Scientist: The site on this DUF370 domain-containing protein from Clostridia mixes greasy side chains, charged ones and exposed backbone. How does a nanobody cover such a surface without stranding polar groups away from water?

The target sequence is: MYLHIGGEMMVPLDKIVLIIDLECGCFEEATKEFLDLALAEKKAFFVGKKERSRSVIITDDHVLYTPISVDTLTKRTHNCYI

The starting nanobody is: QVQLVESGGGVVQPGRSLRLSCAASGFTFDTPFMGWYRQAPGKQRELVASIFTPFDTTNYADSVKGRFTISRDNSKNTMYLQMNSLKPEDTAVYYCAKDRDGVYDRDDLYWGQGTQVTVSS

Predicted structure:
């Protein structure tokens, strides 16, 4: 089962830990620190232009920034029946 | 300096096979995105096949599914496209591409110079 994250890219659902809304701006300091570390260690990947990112998907390997909204991503994961 | 060099193109009859190679240098070959694009005369460049390295997932254009196989060999820093059951519609210049420093923006990828594939009777 896969989640489409834009740019014809897909992520296995069983690798997804968390999906974060970047437009909210209200996430924990530990989360911000984690994202900053992932970027510094070259474990961040951006679908499309960085400034257009609306969500970040946390996996066990990379963090994946996407212009697709959390609402849309959540609907897609719901439709996978797992 | 990032360099991508395609090879393996040629002129073949319909139904035959070709294997394209993309030799890479100037970066760690385990980059998140690498792919093959093609551009036929008078058409826009389109994605043919790609590898997303973090999960070793592959993606194919519908027109090539079941006929083309993308793969890579990290020991040789080379990506391949095995093209079977070639059709005249597959005639195009084939380009390999990679993300630019972790960013996948189709207007801002690293590109090779291209290799011509011609399928004609």
């Amino acid at each position: 089962m896969y989640l489409h994250i834009g740019g014809e890219m897909m992520v296995p659902l069983d690798k997804i830990v968390l999906i974060i809304d970047l437009e909210c701006g209200c996430f924990e300091e530990a989360t911000k620190e984690f994202l900053d570390l992932a970027l510094a260690e070259k474990k961040a990947f951006f679908v499309g232009k960085k400034e257009r990112s609306r969500s970040v998907i946390i996996t066990d390997d990379h963090v994946l920034y996407t212009p697709i909204s959390v609402d849309t991503l959540t609907k897609r994961t719901h439709n996978c029946y797992i | 300096q990032v360099q991508l060099v395609e090879s393996g193109g040629g002129v073949v009859q319909p139904g035959r096979s070709l294997r394209l190679s993309c030799a890479a240098s100037g970066f760690t070959f385990d980059t998140p995105f690498m792919g093959w694009y093609r551009q036929a005369p008078g058409k826009q460049r389109e994605l043919v096949a790609s590898i997303f390295t973090p999960f070793d997932t592959t993606n194919y254009a519908d027109s090539v599914k079941g006929r083309f196989t993308i793969s890579r060999d990290n020991s040789k820093n080379t990506m391949y496209l095995q093209m079977n059951s070639l059709k005249p519609e597959d005639t195009a210049v084939y380009y390999c591409a990679k993300d630019r420093d972790g960013v996948y923006d189709r207007d801002d990828l690293y590109w090779g110079q291209g290799t011509q594939v011609t399928v004609s009777s």

Colleague: We can compare edits, each made on the best design so far. Structures and outcomes alike are computed, with nothing measured in a lab. Numbering runs sequentially along each chain, not by an antibody scheme.

Scientist: Is F52R+F55D predicted to strengthen or weaken binding?

Colleague: It is predicted to weaken it greatly, so the starting design stays. In the binder's CDR2, Phe52 rests against target Met9, Phe45 and Leu64, and Phe55 against target Val11, Pro12, Lys15, Thr59 and Leu64. The variant has no reliable placement. Charges probably suit this largely nonpolar patch poorly, though the two effects cannot be separated.

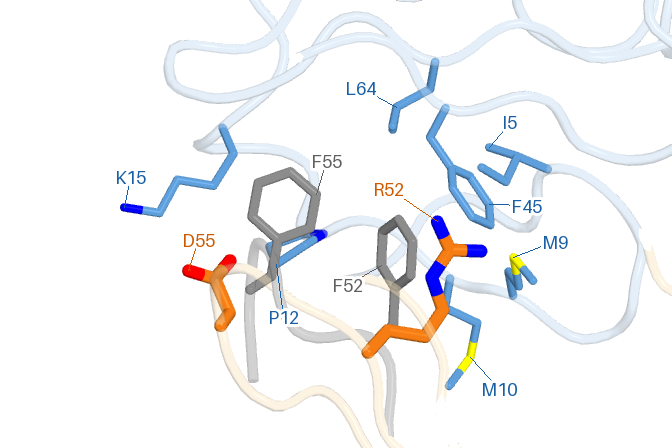
F52R+F55D is overlaid on the earlier pose near target Met9, Pro12 and Phe45, with old side chains gray, new ones orange and target residues blue. Throughout, dashed lines are the polar contacts of just the one model drawn; the text counts only contacts that most of the models share.

Scientist: Suppose V103S were present. Would this be a poorer binder?

Colleague: Yes, a poorer one by prediction, and it is dropped. Val103 in CDR3 lies against target Phe46 and Lys50. Serine instead hydrogen-bonds to the backbone of target Gly48, and binder Asp108 gains a salt bridge to target Lys49. These polar gains apparently do not repay the lost packing.

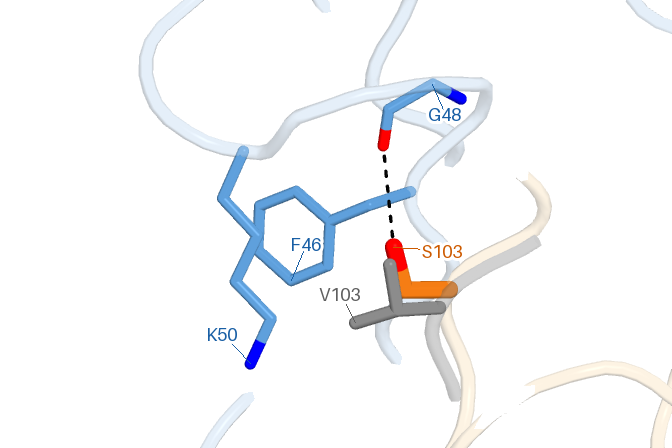
V103S is shown with target Phe46, Gly48 and Lys50.

Scientist: Does T58W reduce binding?

Colleague: No, predicted binding holds, but the edit is not kept. Threonine and tryptophan alike only graze target Met10 from this CDR2 position, so the extra bulk seems to find nothing to fill. Binder Phe52 also loses contact with target Leu64.

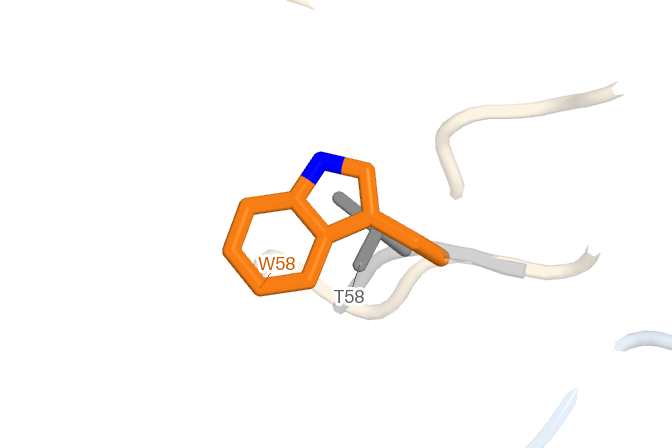
T58W is shown with no target residue close enough to draw.

Scientist: Should F52L strengthen or weaken binding?

Colleague: It is predicted to weaken it, so binder Phe52 stays. Leucine keeps target Phe45 but loses Met9 and Leu64. Being hydrophobic seems insufficient here without the ring's reach.

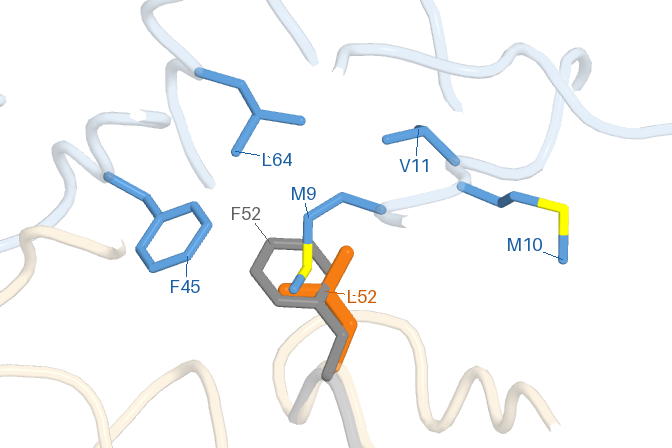
F52L is shown with target Met9, Phe45 and Leu64.

Scientist: Would F55P make a poorer binder?

Colleague: Yes, a far poorer one in the prediction, and it is discarded. Proline gives up the ring's whole patch, from target Val11 to Leu64, and meets target Asp61 instead, while binder Phe52 picks up target His62. Its small size and constrained backbone may both disturb how CDR2 sits.

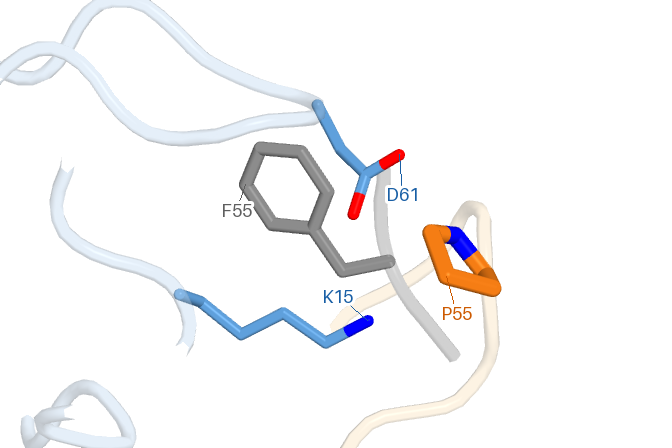
F55P is shown near target Lys15 and Asp61, with the old binder overlaid on the new pose.

Scientist: Does F52I+G102E reduce binding?

Colleague: Yes, predicted binding falls sharply, and neither edit is kept. Beforehand, binder Phe52 covers its nonpolar patch, and Gly102 in CDR3 makes a backbone hydrogen bond with target Phe46. The variant finds no dependable pose, so its contacts cannot tell us which edit matters more.

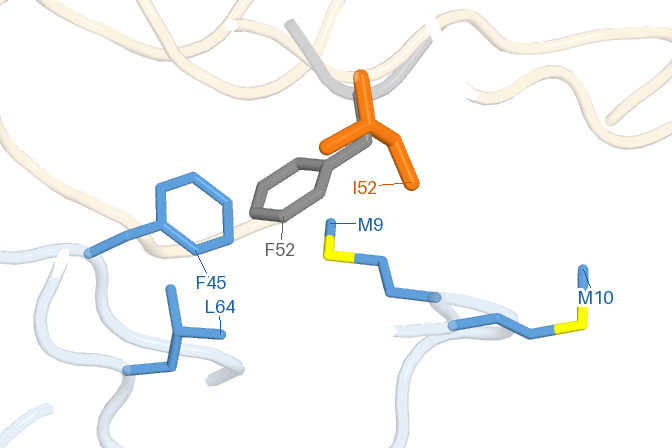
F52I is overlaid on the earlier pose near target Met9, Phe45 and Leu64.

Scientist: Is F33V predicted to strengthen or weaken binding?

Colleague: It is predicted to strengthen it, making this the best design so far. Valine in CDR1 keeps the ring's contacts with target Met9 and Phe45. Meanwhile binder Phe52 reaches target Ile5, binder Thr57 hydrogen-bonds to the backbone of target Met10, and binder Asn59 settles against target Glu8. The smaller side chain may let CDR2 sit closer.

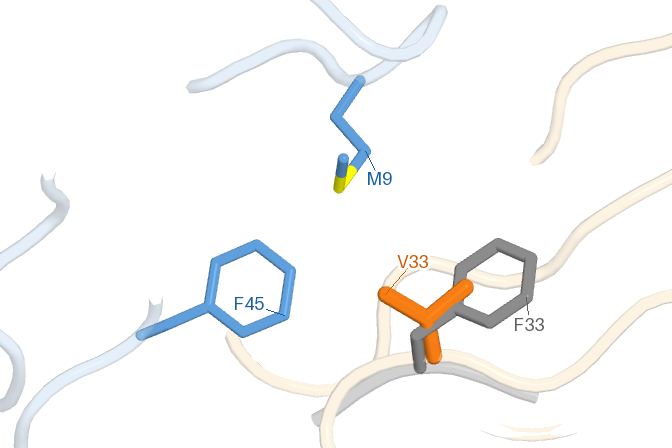
F33V is shown with target Met9 and Phe45.

Scientist: Suppose T31I+P32F were added. Would binding be poorer?

Colleague: No, it is expected to be better, and both CDR1 edits carry forward. Binder position 31 has no steady contact before or after, while Phe32 keeps proline's contact with target Phe45 and adds target His62. Binder Thr57 gains packing against target Met10, though binder Phe55 loses target Leu64 and binder Asn59 its hydrogen bond to target Glu8. More nonpolar coverage may help, but neither edit can be credited alone.

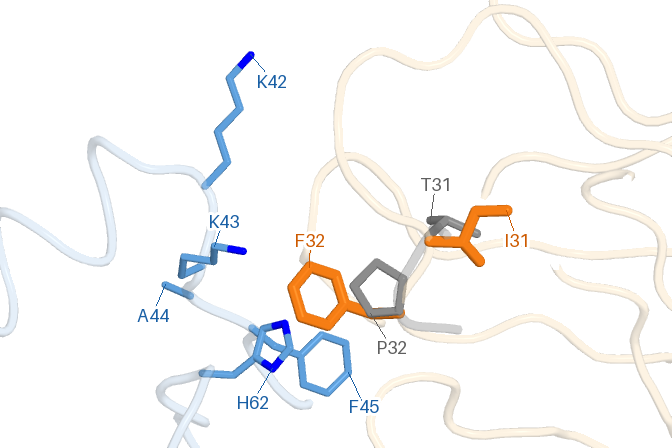
T31I+P32F is shown with target Lys43, Phe45 and His62.

Scientist: Does F29D+G102L reduce binding?

Colleague: No, it increases predicted binding, and both are kept. In CDR1, Phe29 leans on target Lys42, which Asp29 only brushes. Binder Leu102 retains the backbone bond to target Phe46 and adds packing against target Lys42 and Phe45. Binder Asp30 now forms a salt bridge with target Lys43, and both touches and hydrogen-bonds to target His62. Binder Phe32 lets go of target Phe45 and His62, and binder Phe52 of target Ile5. The gain could reflect leucine's coverage, the rearranged CDR1 contacts, or both.

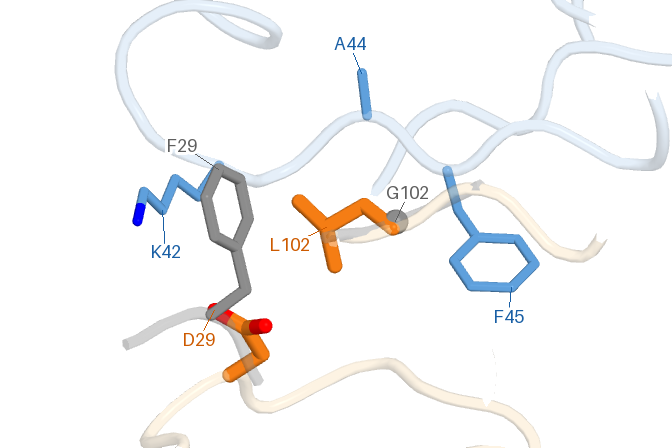
F29D+G102L is shown with target Lys42, Ala44 and Phe45.

Scientist: Should F32S+L102R strengthen or weaken binding?

Colleague: Neither; predicted binding stays about the same, and the pair is left out. Binder position 32 only skims target Phe45 either way. Binder Arg102 preserves leucine's packing and backbone bond, plausibly because its long hydrocarbon stem can stand in for leucine.

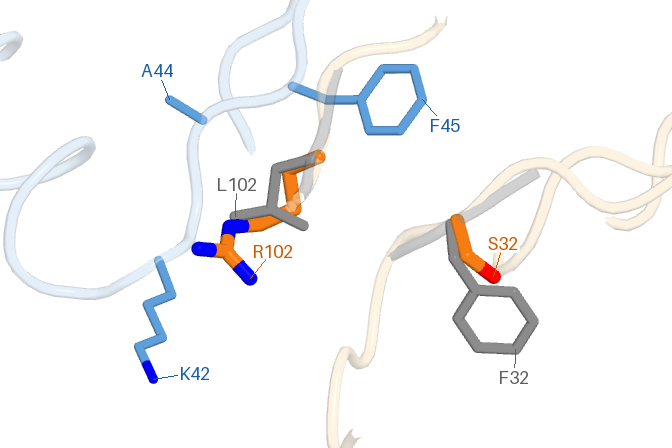
F32S+L102R is shown with target Lys42, Ala44 and Phe45.

Scientist: Would D30S make a poorer binder?

Colleague: No, it is modelled as about as good, and binder Asp30 stays. Serine keeps the hydrogen bond to target His62 but loses the packing there and the salt bridge to target Lys43. That charge pair therefore seems dispensable.

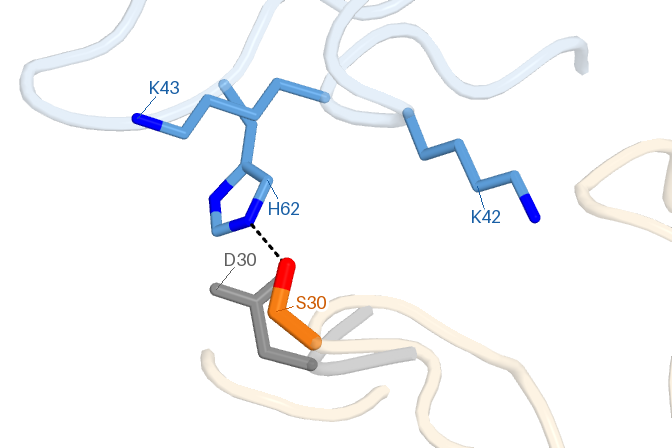
D30S is shown with target Lys42, Lys43 and His62.

Scientist: Does I31Q+F55T reduce binding?

Colleague: Yes, severely in the prediction, so both are dropped. In the best design so far, binder Ile31 sits against target Phe45 and His62, and binder Phe55 covers its full original patch. The variant cannot be placed reliably. Both edits make a greasy contact more polar, which may explain the loss.

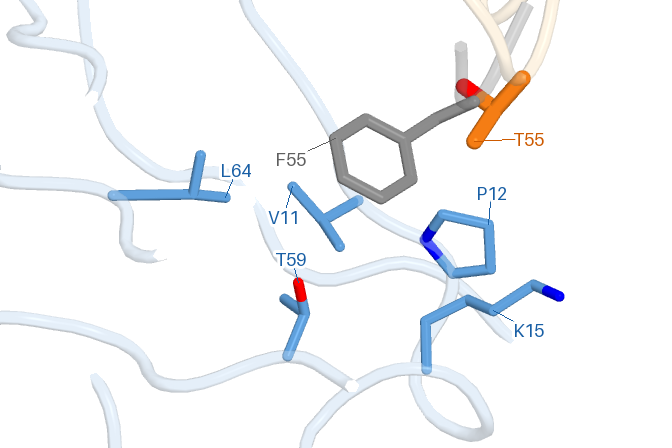
F55T is overlaid on the earlier pose near target Val11, Pro12 and Leu64.

Scientist: Is I31R+F32L predicted to strengthen or weaken binding?

Colleague: It is predicted to weaken it greatly, and is rejected. Binder Arg31 loses isoleucine's hold on target Phe45 and His62, and binder Asp30 loses target Lys43 and His62. Binder Leu32 moves onto target Phe45 and binder Tyr104 onto target Gly7, without compensating. A positive charge may be unwelcome near the target's lysines, though arginine is not tested alone.

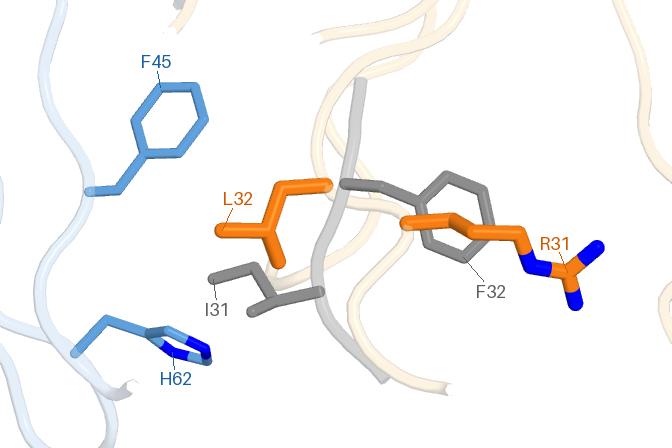
I31R+F32L is shown near target Phe45 and His62, with the old binder overlaid on the new pose.

Scientist: Suppose D30I+V33Y were present. Would binding be poorer?

Colleague: Yes, it is predicted to be poorer, so neither stays. Binder Ile30 cannot make aspartate's polar bonds and scarcely reaches target His62. Binder Tyr33 keeps target Met9 but loses Phe45. In CDR3, Tyr104 gains target Gly7, while Asp105 loses target Gly48 and Asp107 its salt bridge to target Lys49. Either edit could contribute.

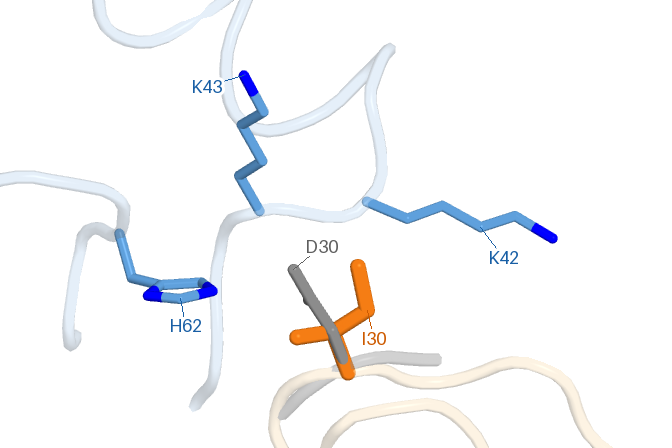
D30I is shown with target Lys42, Lys43 and His62.

Scientist: Does V33Y+L102G reduce binding?

Colleague: Yes, it reduces computed binding and is set aside. Binder Tyr33 again misses target Phe45, and binder Gly102 keeps only the backbone bond. Binder Asp30 loses its partners, while binder Phe32 regains target Phe45 and His62, and binder Phe52 target Ile5. This reverses the shifts that accompany Leu102's arrival, suggesting leucine supports them, although tyrosine clouds the comparison.

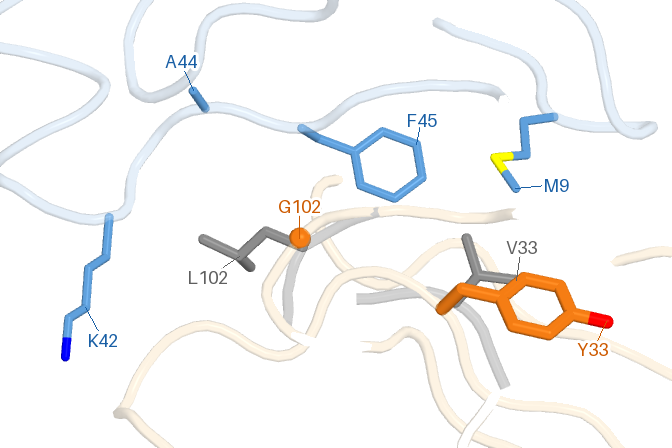
V33Y+L102G is shown with target Met9, Lys42 and Phe45.

Scientist: Should D30T+F55R strengthen or weaken binding?

Colleague: It is expected to weaken it greatly, and is not kept. Binder Thr30 has no lasting contact. Binder Arg55 trades the ring's patch for a salt bridge with target Asp61, but lies near the like charge of target Lys15. Other CDR2 contacts shift, with Thr57 losing its bond to the backbone of target Met10. Since position 30 tolerates serine, losing the ring is the likelier cause.

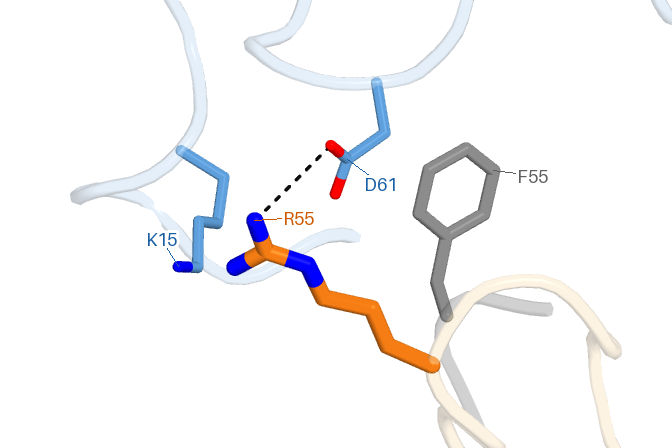
F55R is shown near target Lys15 and Asp61, with the old binder overlaid on the new pose.

Scientist: Would F52K make a poorer binder?

Colleague: Yes, far poorer by prediction, so phenylalanine stays. With lysine replacing the ring that spans target Met9, Phe45 and Leu64, no convincing pose emerges. Burying a charge there probably costs more than shrinking to leucine does.

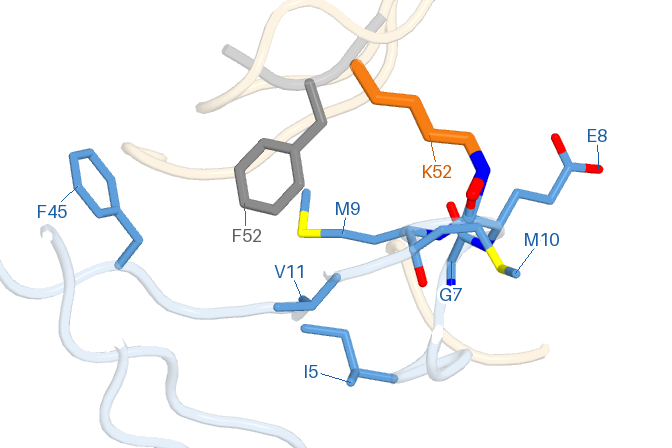
F52K is overlaid on the earlier pose near target Ile5, Met9 and Phe45.

Scientist: Does F32V+D105L reduce binding?

Colleague: Yes, predicted binding falls, and the pair is dropped. Binder Val32 loses an already faint contact. Leu105 in CDR3 touches target Gly48 and Lys49 but cannot form aspartate's salt bridge to that lysine. Despite small gains elsewhere, binder Asp30 loses target His62 and binder Phe55 target Leu64. The missing charge pair is a plausible cause, but is not isolated.

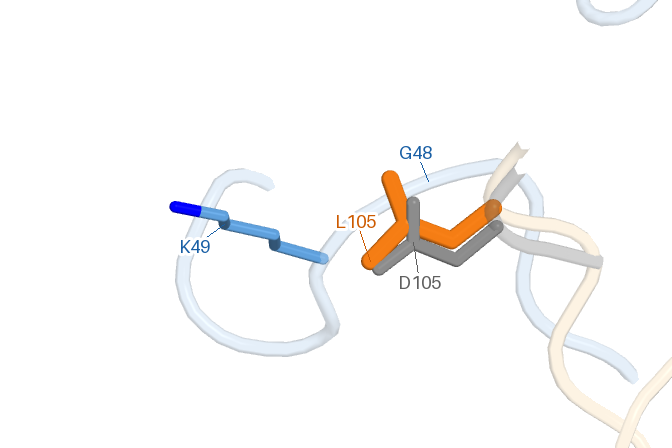
D105L is shown with target Gly48 and Lys49.

Scientist: Which design is best overall?

Colleague: The one carrying F29D+T31I+P32F+F33V+G102L. It is predicted to bind far better than the start, with a confidently modelled interface.

Its sequence is: QVQLVESGGGVVQPGRSLRLSCAASGFTDDIFVMGWYRQAPGKQRELVASIFTPFDTTNYADSVKGRFTISRDNSKNTMYLQMNSLKPEDTAVYYCAKDRDLVYDRDDLYWGQGTQVTVSS

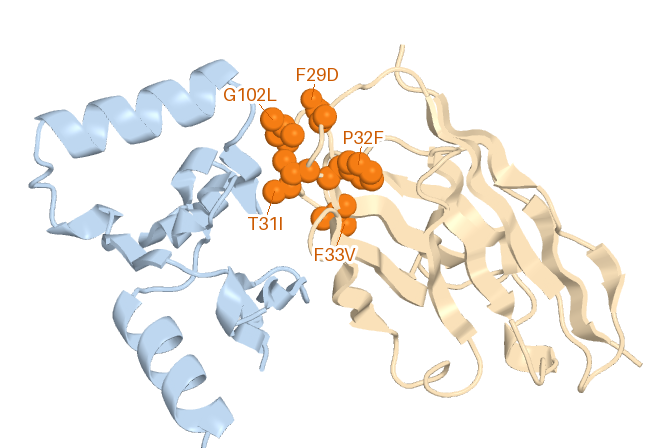
The whole final complex shows the target in pale blue and the binder in pale orange, with side chains that differ from the start as orange spheres.

Scientist: What does this target want from a binder?

Colleague: The predictions favor two aromatic anchors in CDR2: Phe52 over target Met9, Phe45 and Leu64, and Phe55 beside target Val11 and Pro12. Around target Phe45 they favor a compact Val33 on the binder, joined by Ile31 and Leu102, though those two arrive in paired edits and arginine also seems acceptable at 102.

In CDR3, they favor nonpolar Val103, backbone hydrogen bonds from positions 102 and 104 to target Phe46, and probably an acidic residue at 105 facing target Lys49. Binder position 30 accepts aspartate or serine bonding to target His62, while binder positions 32 and 58 appear less demanding.

They disfavor charged or smaller replacements for either anchor and, on evidence from paired edits, polar residues at binder position 31 or tyrosine at 33. Trading hydrophobic packing for a new hydrogen bond or salt bridge is not predicted to pay here.